The target was a PPOX class F420-dependent oxidoreductase from the Terrabacteria group, one of a family of enzymes that use the deazaflavin cofactor F420. The site on it combined a strand bearing hydrophobic side chains, a glycine-containing loop leading into a helix, and a positively charged patch.

Target sequence: MTSIPASHRLLLDAQVGVLATVSATGAPQATALWFLFDEADGAVRFSLNTARQKTKNLRTRPEASFLVLDPANPYRTIELRGSVEVAPDDDYAFAAQVGAKYGGVDLRTMDQPGETRVVATLRPRKVLTWGE

The starting design was a 79-residue minibinder: MDFKNITEEEFVDYLVEVTYELALEGGVEEITPDQKRKIKAAARAYARKLKKEGKLGESTEKSVREFAQLIIIGVYDDR

Predicted starting complex, target first:
Amino acid sequence: MTSIPASHRLLLDAQVGVLATVSATGAPQATALWFLFDEADGAVRFSLNTARQKTKNLRTRPEASFLVLDPANPYRTIELRGSVEVAPDDDYAFAAQVGAKYGGVDLRTMDQPGETRVVATLRPRKVLTWGE
Amino acid sequence: MDFKNITEEEFVDYLVEVTYELALEGGVEEITPDQKRKIKAAARAYARKLKKEGKLGESTEKSVREFAQLIIIGVYDDR
Repeated sequence: MTSIPASHRLLLDAQVGVLATVSATGAPQATALWFLFDEADGAVRFSLNTARQKTKNLRTRPEASFLVLDPANPYRTIELRGSVEVAPDDDYAFAAQVGAKYGGVDLRTMDQPGETRVVATLRPRKVLTWGE
Repeated sequence: MDFKNITEEEFVDYLVEVTYELALEGGVEEITPDQKRKIKAAARAYARKLKKEGKLGESTEKSVREFAQLIIIGVYDDR
């Protein structure tokens, strides 16, 4: 298990990170998004709508990179690389945990009829840091 | 804005307005009715949470702007 270095652990308390995924044809995509870090298991998790390209990318190519920069010092970064597990969140139970971090937002309101949510879990295989 | 005496309704209206301004500044050409609905729902949730915690009056223009930016990321996470 790859651990988060103490020097950069507080970056995972940030509000926004960048998730990079790769499409079935090899095209990269990077988007800013909400996330939750779970210190107990060392994973970063995302509540993703089933209709988004990043969700489709992860279902076909589960390798991803997640990056957080310190907004006060962008030289200071942490990147987590690993394989992402995608699991259903049809009852929005995990989405509610994300909503609690973000002001109590109800993520059901962000989705259209016929869309639902998944939990994408990144367990770092490799942790890369810069700028101490 | 006078946050010490702000009502929940006034706070929601202000946060929504700030969020619309930031979305347009960020390159959104038109805020659709569906996007407006999502922004208002997020603003109401945050206002209710702050009121329940007794923190509505602790808001500042900076804290409102920061949360508006988070609303935008959530609403425009469409890729």

Nothing here was measured: all structures and outcomes are computed predictions.

In the starting model, the binder's second helix lay along the target's loop and helix, with binder K38 against target M110, A42 against V105, and Y46 and K49 against G103. The third helix set F67, L70 and I73 against a surface that included target V16, L33, W34 and Y102. Near the binder's C-terminus, D77 formed a salt bridge with target K54, and R79 made backbone hydrogen bonds with target Q29, Q53 and K54. Each variant was compared with its parent, the best design up to that point.

## Variant 1: K38L and I73M

K38L with I73M versus the parent, in predicted binding: a large advantage to the parent. Binder K38 had rested on target M110, and binder I73 on target V16, L33 and W34. Leucine removed a charge, while methionine swapped a branched side chain for a longer, more flexible one. Both are plausible partners for a hydrophobic surface, yet the binder could no longer be placed with confidence, and either replacement could have been responsible.

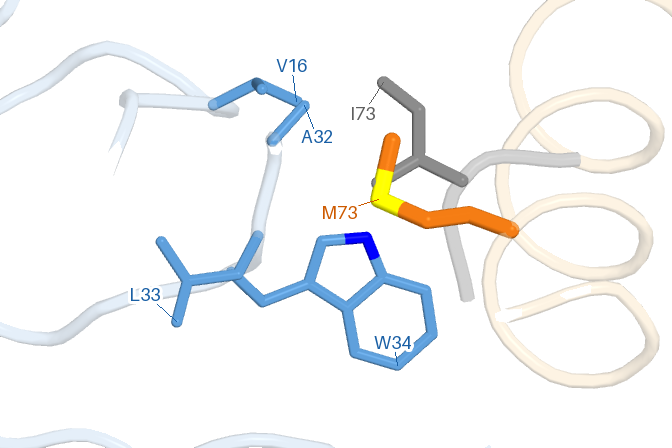
Binder I73M beside target V16, A32, L33 and W34, with the old side chain in gray, the new one in orange and the target's residues in blue. Throughout, dashed lines are the polar contacts of just the one model drawn; only those that persist from model to model count as bonds in the text.

## Variant 2: V75I

For binding to the target, V75I was predicted to be very harmful. This third-helix position leaned on target M110 with either side chain. The changes appeared in the binder's tail, where D78 gained contact with target R52 and R79 lost contact with target T31. Those shifts did not readily explain so large a penalty for one extra carbon.

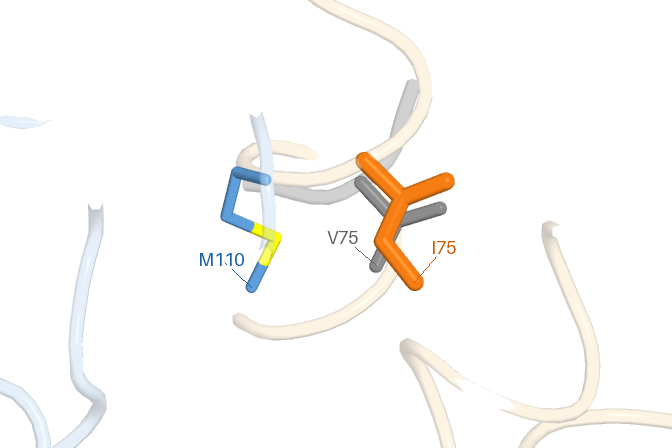
Binder V75I next to target M110.

## Variant 3: K49S and R79I

The prediction was that K49S with R79I greatly weakened binding. In the parent, binder K49 reached target G103, while R79 lay against target T31 and hydrogen-bonded through its backbone. The variant had no reliable bound arrangement. Serine may have been too short to reach the loop, or branched isoleucine may have disturbed the tail, but the two effects were not separated.

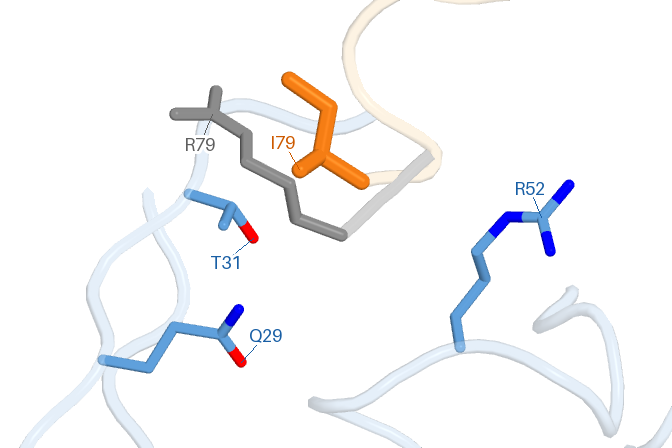
Binder R79I with target Q29, T31 and R52.

## Variant 4: A45I and D78E

Set against the parent, A45I with D78E lost heavily in modelled binding. Binder A45, in the second helix, had only grazed target G103, G104 and V105, and binder D78 had just brushed target R52. With both side chains enlarged, the binder's position became uncertain. Light contact need not mean spare room, and one possibility was that isoleucine crowded the target's loop.

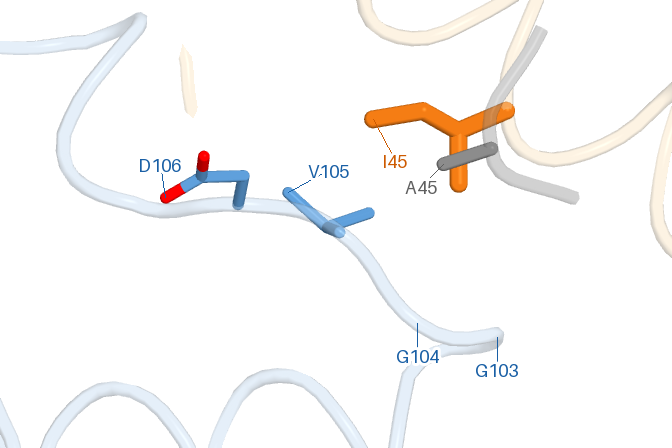
Binder A45I facing target G103, G104, V105 and D106.

## Variant 5: A42L and V75I

For predicted binding, A42L with V75I was strongly detrimental. Binder L42 kept alanine's contact with target V105 and also reached M110, which I75 still touched. Binder A45 and I73 gained contacts too, but Y46 lost its backbone hydrogen bond with target G103, and R79 came away from target T31. V75I had already done badly alone, so the effect of A42L was unclear, except that its extra hydrophobic contact brought no rescue.

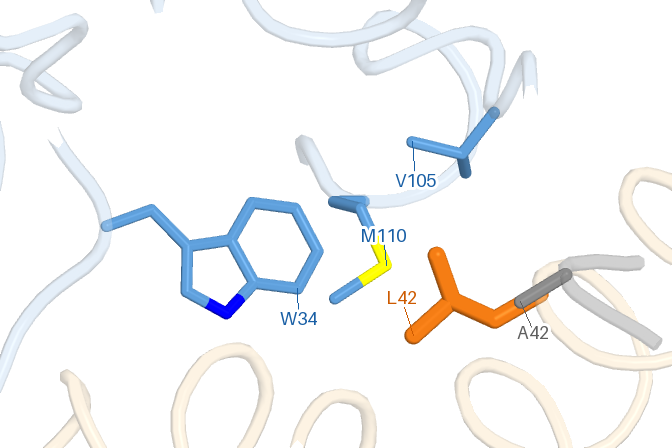
Binder A42L among target W34, V105 and M110.

## Variant 6: R37N and L70M

R37N with L70M was expected to weaken binding sharply. Binder R37, in the second helix, had hydrogen-bonded to the backbone of target T109. Binder L70 had nestled against target Q15 and Y102, with its backbone bonded to W34. Asparagine has much less reach than arginine, and methionine lacks leucine's forked shape. Either might have mattered, but no dependable complex emerged to show how.

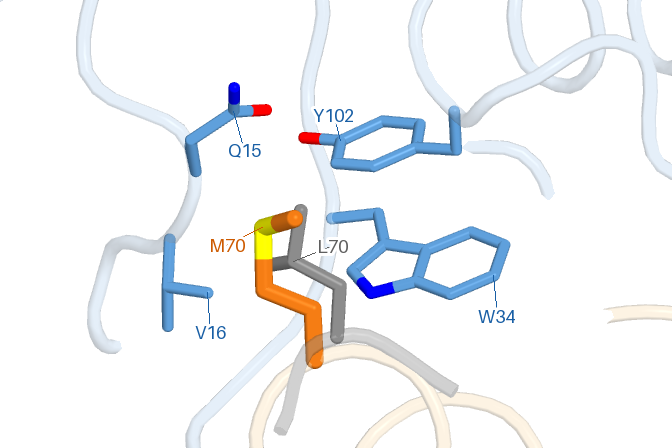
Binder L70M with target Q15, V16, W34 and Y102.

## Variant 7: K49R

K49R versus the parent, in computed binding: roughly a tie. Arginine preserved the positive charge and the contact with target G103, and added a hydrogen bond to the backbone of target A100. The position seemed to accept either long, basic side chain, and the added bond brought no clear gain. The parent was kept.

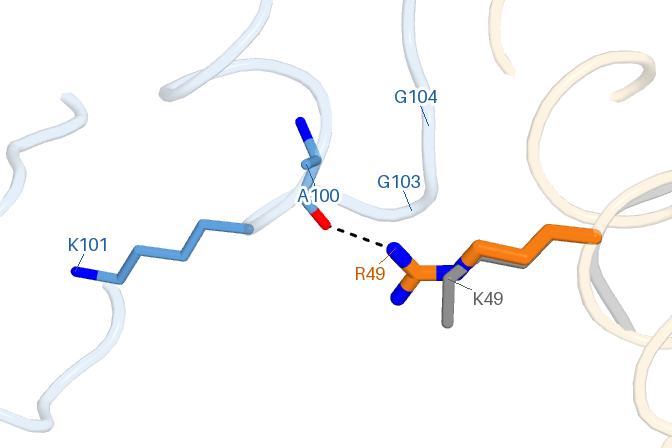
Binder K49R near target A100, K101, G103 and G104.

## Variant 8: L70F and D78Y

For binding, L70F with D78Y was modelled as very damaging. One aromatic ring replaced the leucine that fitted against target Q15 and Y102, and another replaced the aspartate near target R52. The binder found no convincing position. Excess bulk was a plausible cause, as was the loss of a negative charge beside the target's basic patch.

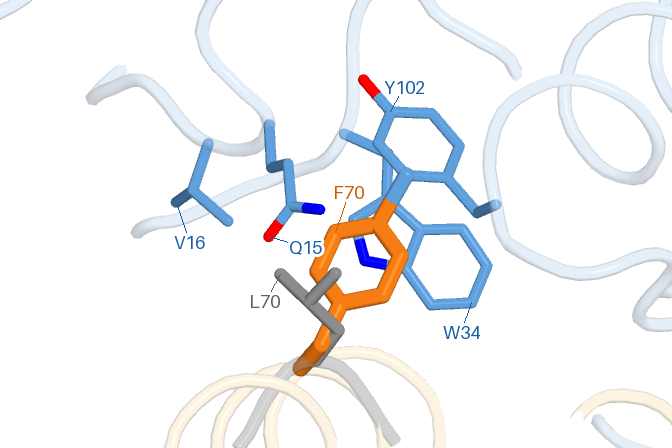
Binder L70F beside target Q15, V16, W34 and Y102.

## Variant 9: D77R and D78E

The forecast for D77R with D78E was much weaker binding. Binder D77 had paired with target K54 and made a backbone hydrogen bond to R52. Arginine put a large, positive side chain beside those positive residues, while D78E lengthened the neighboring acid. Repulsion or crowding could have followed, though the complex was too uncertain to tell. The starting design remained the parent.

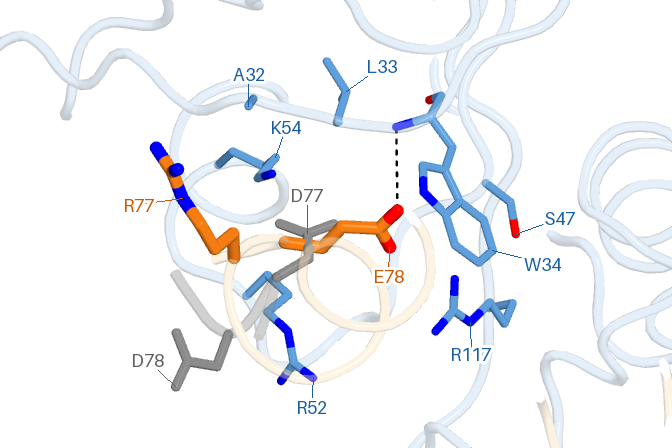
Binder D77R and D78E with target residues including A32, R52, K54 and R117.

## Variant 10: G74L and V75I

G74L with V75I versus the parent, in predicted binding: a large advantage to the variant. Binder G74, having no side chain, had scarcely reached target W34 and M110. Leucine settled against W34, L107 and M110, while I75 made only glancing contact with R52 and M110. Elsewhere, binder F67 gained target V105, L70 gained side-on contact with W34, and D77 formed a salt bridge with R52, although some contacts were lost, including the Y46 backbone bond.

The likely explanation was that leucine filled an empty hydrophobic space, and it also favors a helix more than glycine does. This variant alone could not divide the credit, and both replacements were carried forward.

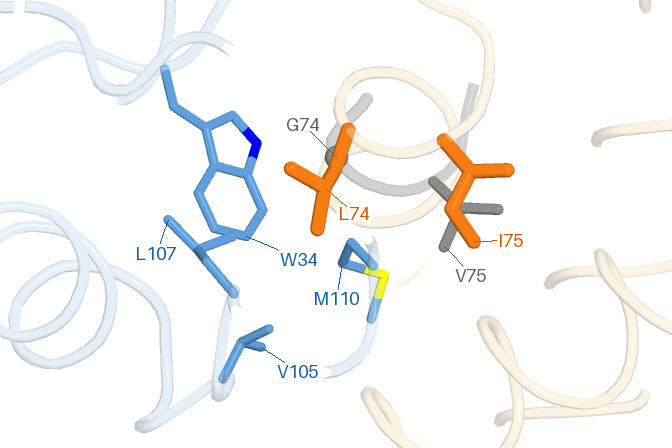
Binder G74L and V75I with target W34, V105, L107 and M110.

## Variant 11: D77S

For binding to the target, D77S was predicted to be beneficial. At the end of the third helix, serine gave up the salt bridges with target R52 and K54, but tucked against A32 and made a backbone hydrogen bond to K54. Binder D78 lost a hydrogen bond to target Q53 and gained one, through its backbone, to R52. Among other shifts, binder A41 regained target T109, while K38 came close to the like charge of R52.

A small residue that fitted near the strand appeared to be worth more here than charge pairing. The new parent carried G74L, V75I and D77S.

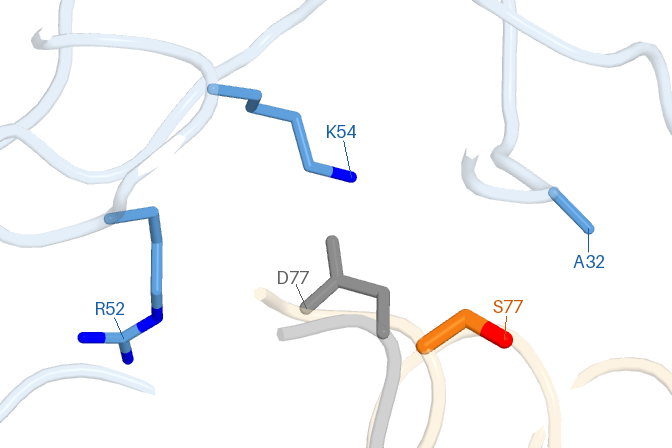
Binder D77S beside target A32, R52 and K54.

## Variant 12: I73V

The expectation was that I73V left binding about unchanged. Valine, a carbon smaller but similarly branched, met the same target residues as isoleucine: V16, A32 and L33. That patch apparently did not need the extra carbon. With no clear gain, I73 stayed.

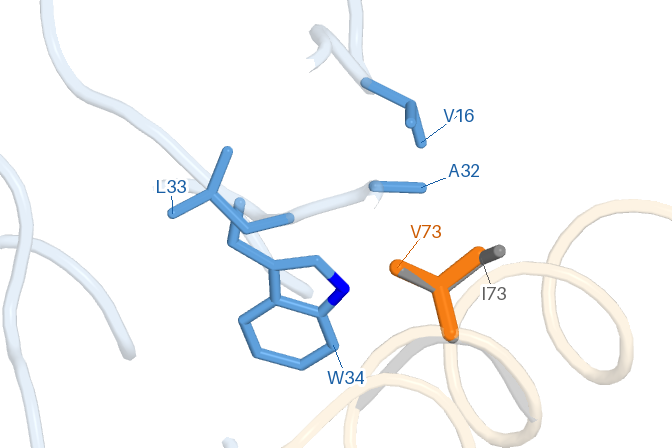
Binder I73V against target V16, A32, L33 and W34.

## Variant 13: I75V

I75V against the parent came out about even in modelled binding. Either side chain only skimmed target M110. Because undoing V75I cost essentially nothing, at least with S77 present, the gain in variant 10 could be traced mainly to G74L. The same valine-to-isoleucine difference had mattered greatly in the starting design, so its effect depended on its surroundings. The parent kept I75.

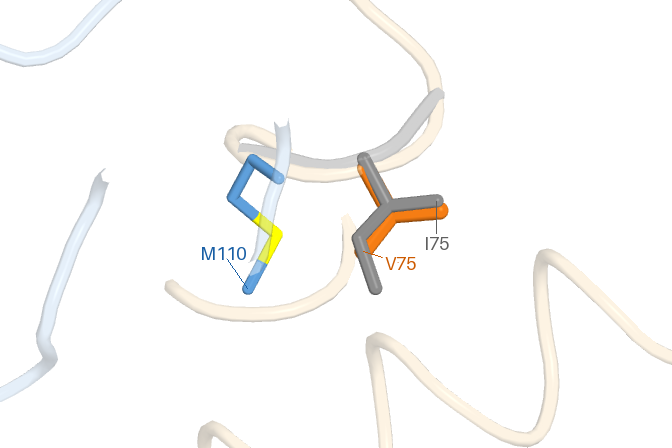
Binder I75V next to target M110.

## Variant 14: F67M and R79E

For computed binding, F67M with R79E was severely harmful. Binder F67 had spread its ring over target Y102, G103 and V105, and R79 had held the tail against Q29, T31, Q53 and K54. Neither new residue kept a consistent hold on the target. Binder A45 and Y46 picked up contacts on the target's loop, but S77 lost its bond to K54. Losing the ring, releasing the tail or both could have explained the drop.

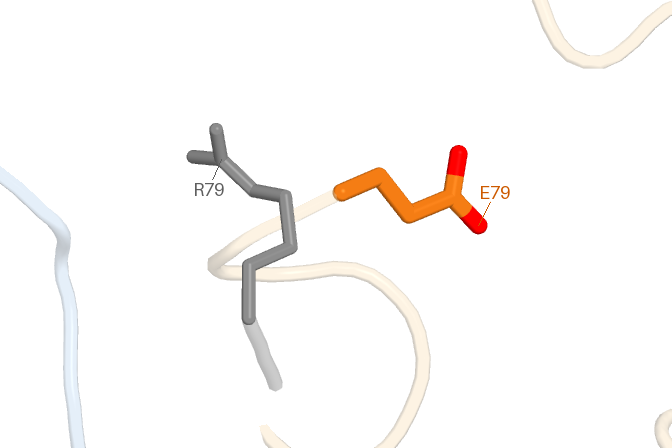
Binder R79E, with the old binder laid onto the new pose and no target residue close enough to be drawn.

## Variant 15: A45G and L74V

The prediction was that A45G with L74V weakened binding. Binder V74 still met target W34 and M110 but fell short of L107, and G45 lost alanine's faint contact with target V105. Both replacements removed hydrophobic surface, and glycine may also have loosened the second helix. Neither was kept.

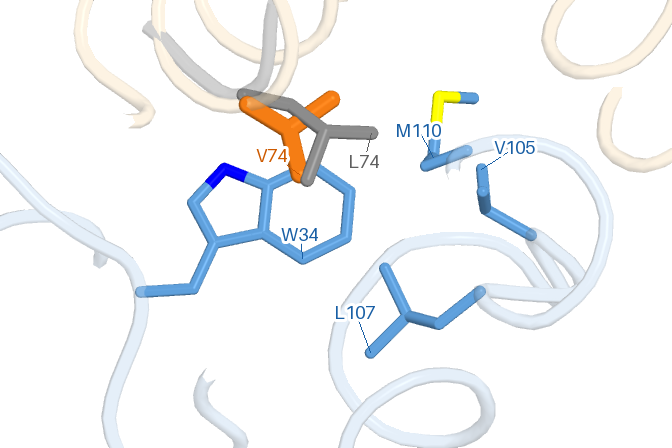
Binder L74V with target W34, V105, L107 and M110.

## Variant 16: K49R and L74V

K49R with L74V versus the parent, in expected binding: about level. Binder V74 again missed target L107, while R49 lay against A100 and G103 and bonded to the A100 backbone. Binder L70 regained target Y102, and K38 no longer sat close to R52.

Valine could therefore serve at position 74 in this setting. Either A45G had caused much of the previous loss, or R49 made up for the smaller side chain here. The parent was unchanged.

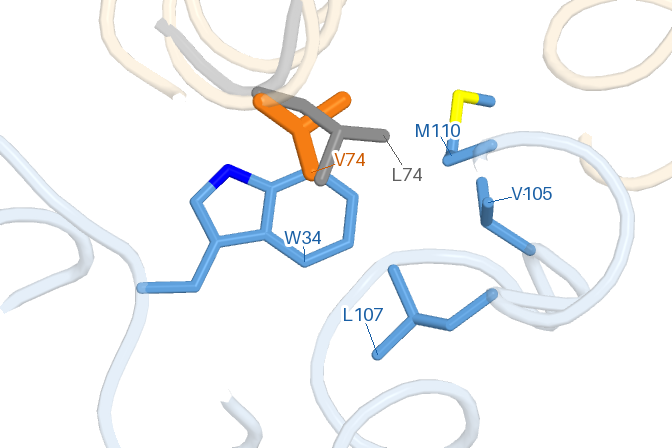
Binder L74V facing target W34, V105, L107 and M110.

## Variant 17: I71P and R79T

For binding to the target, I71P with R79T was predicted to be highly unfavorable. Binder I71 had hardly touched target W34, but it sat within the third helix, where proline would remove a backbone hydrogen bond and could introduce a kink. Threonine meanwhile replaced the arginine lying on target T31. No trustworthy placement resulted, so the cause stayed unresolved and the parent stood.

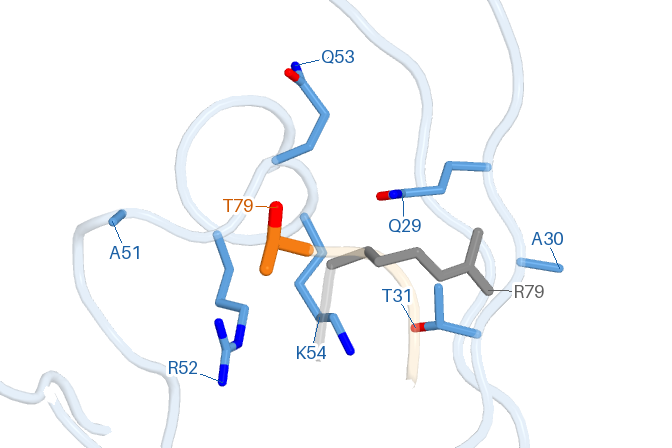
Binder R79T with target residues including Q29, T31, Q53 and K54.

## The final design and what the target wants

The best design overall was variant 11, carrying G74L, V75I and D77S. Its predicted binding was far better than that of the starting design, and its interface was modelled with confidence.

Final sequence: MDFKNITEEEFVDYLVEVTYELALEGGVEEITPDQKRKIKAAARAYARKLKKEGKLGESTEKSVREFAQLIIILIYSDR

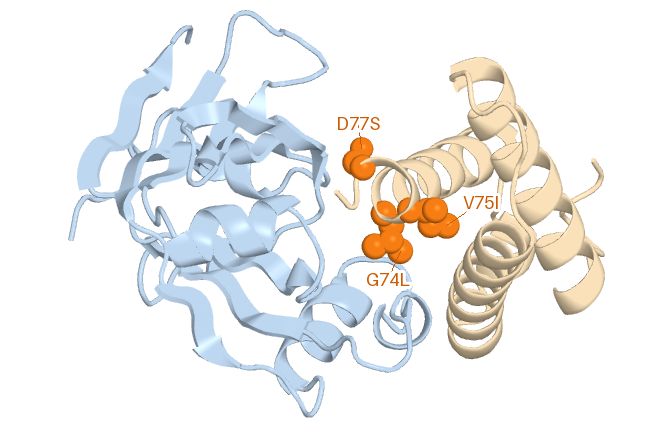
The whole final complex, with the target in pale blue, the binder in pale orange and the side chains changed by G74L, V75I and D77S as orange spheres.

The predictions favored a hydrophobic face on the binder's third helix. Its clearest preference was an aliphatic side chain at position 74, where leucine reached target W34, L107 and M110. Around it, the best design kept aromatic F67 on the target's Y102 loop and L70 against Q15 and W34, while either isoleucine or valine at 73 covered V16, A32 and L33. On the second helix, it retained small alanines at 42 and 45, and lysine and arginine served about equally at 49.

At the target's basic patch, the predictions favored a small serine at binder position 77, followed by D78 paired with target R52, and R79 lying on T31 with its backbone bonded to Q29, Q53 and K54. They argued against leaving glycine at 74. More tentatively, because these replacements came only in pairs, they also argued against added bulk at 45, a large positive residue at 77, proline within the third helix, and replacing F67, L70, D78 or R79.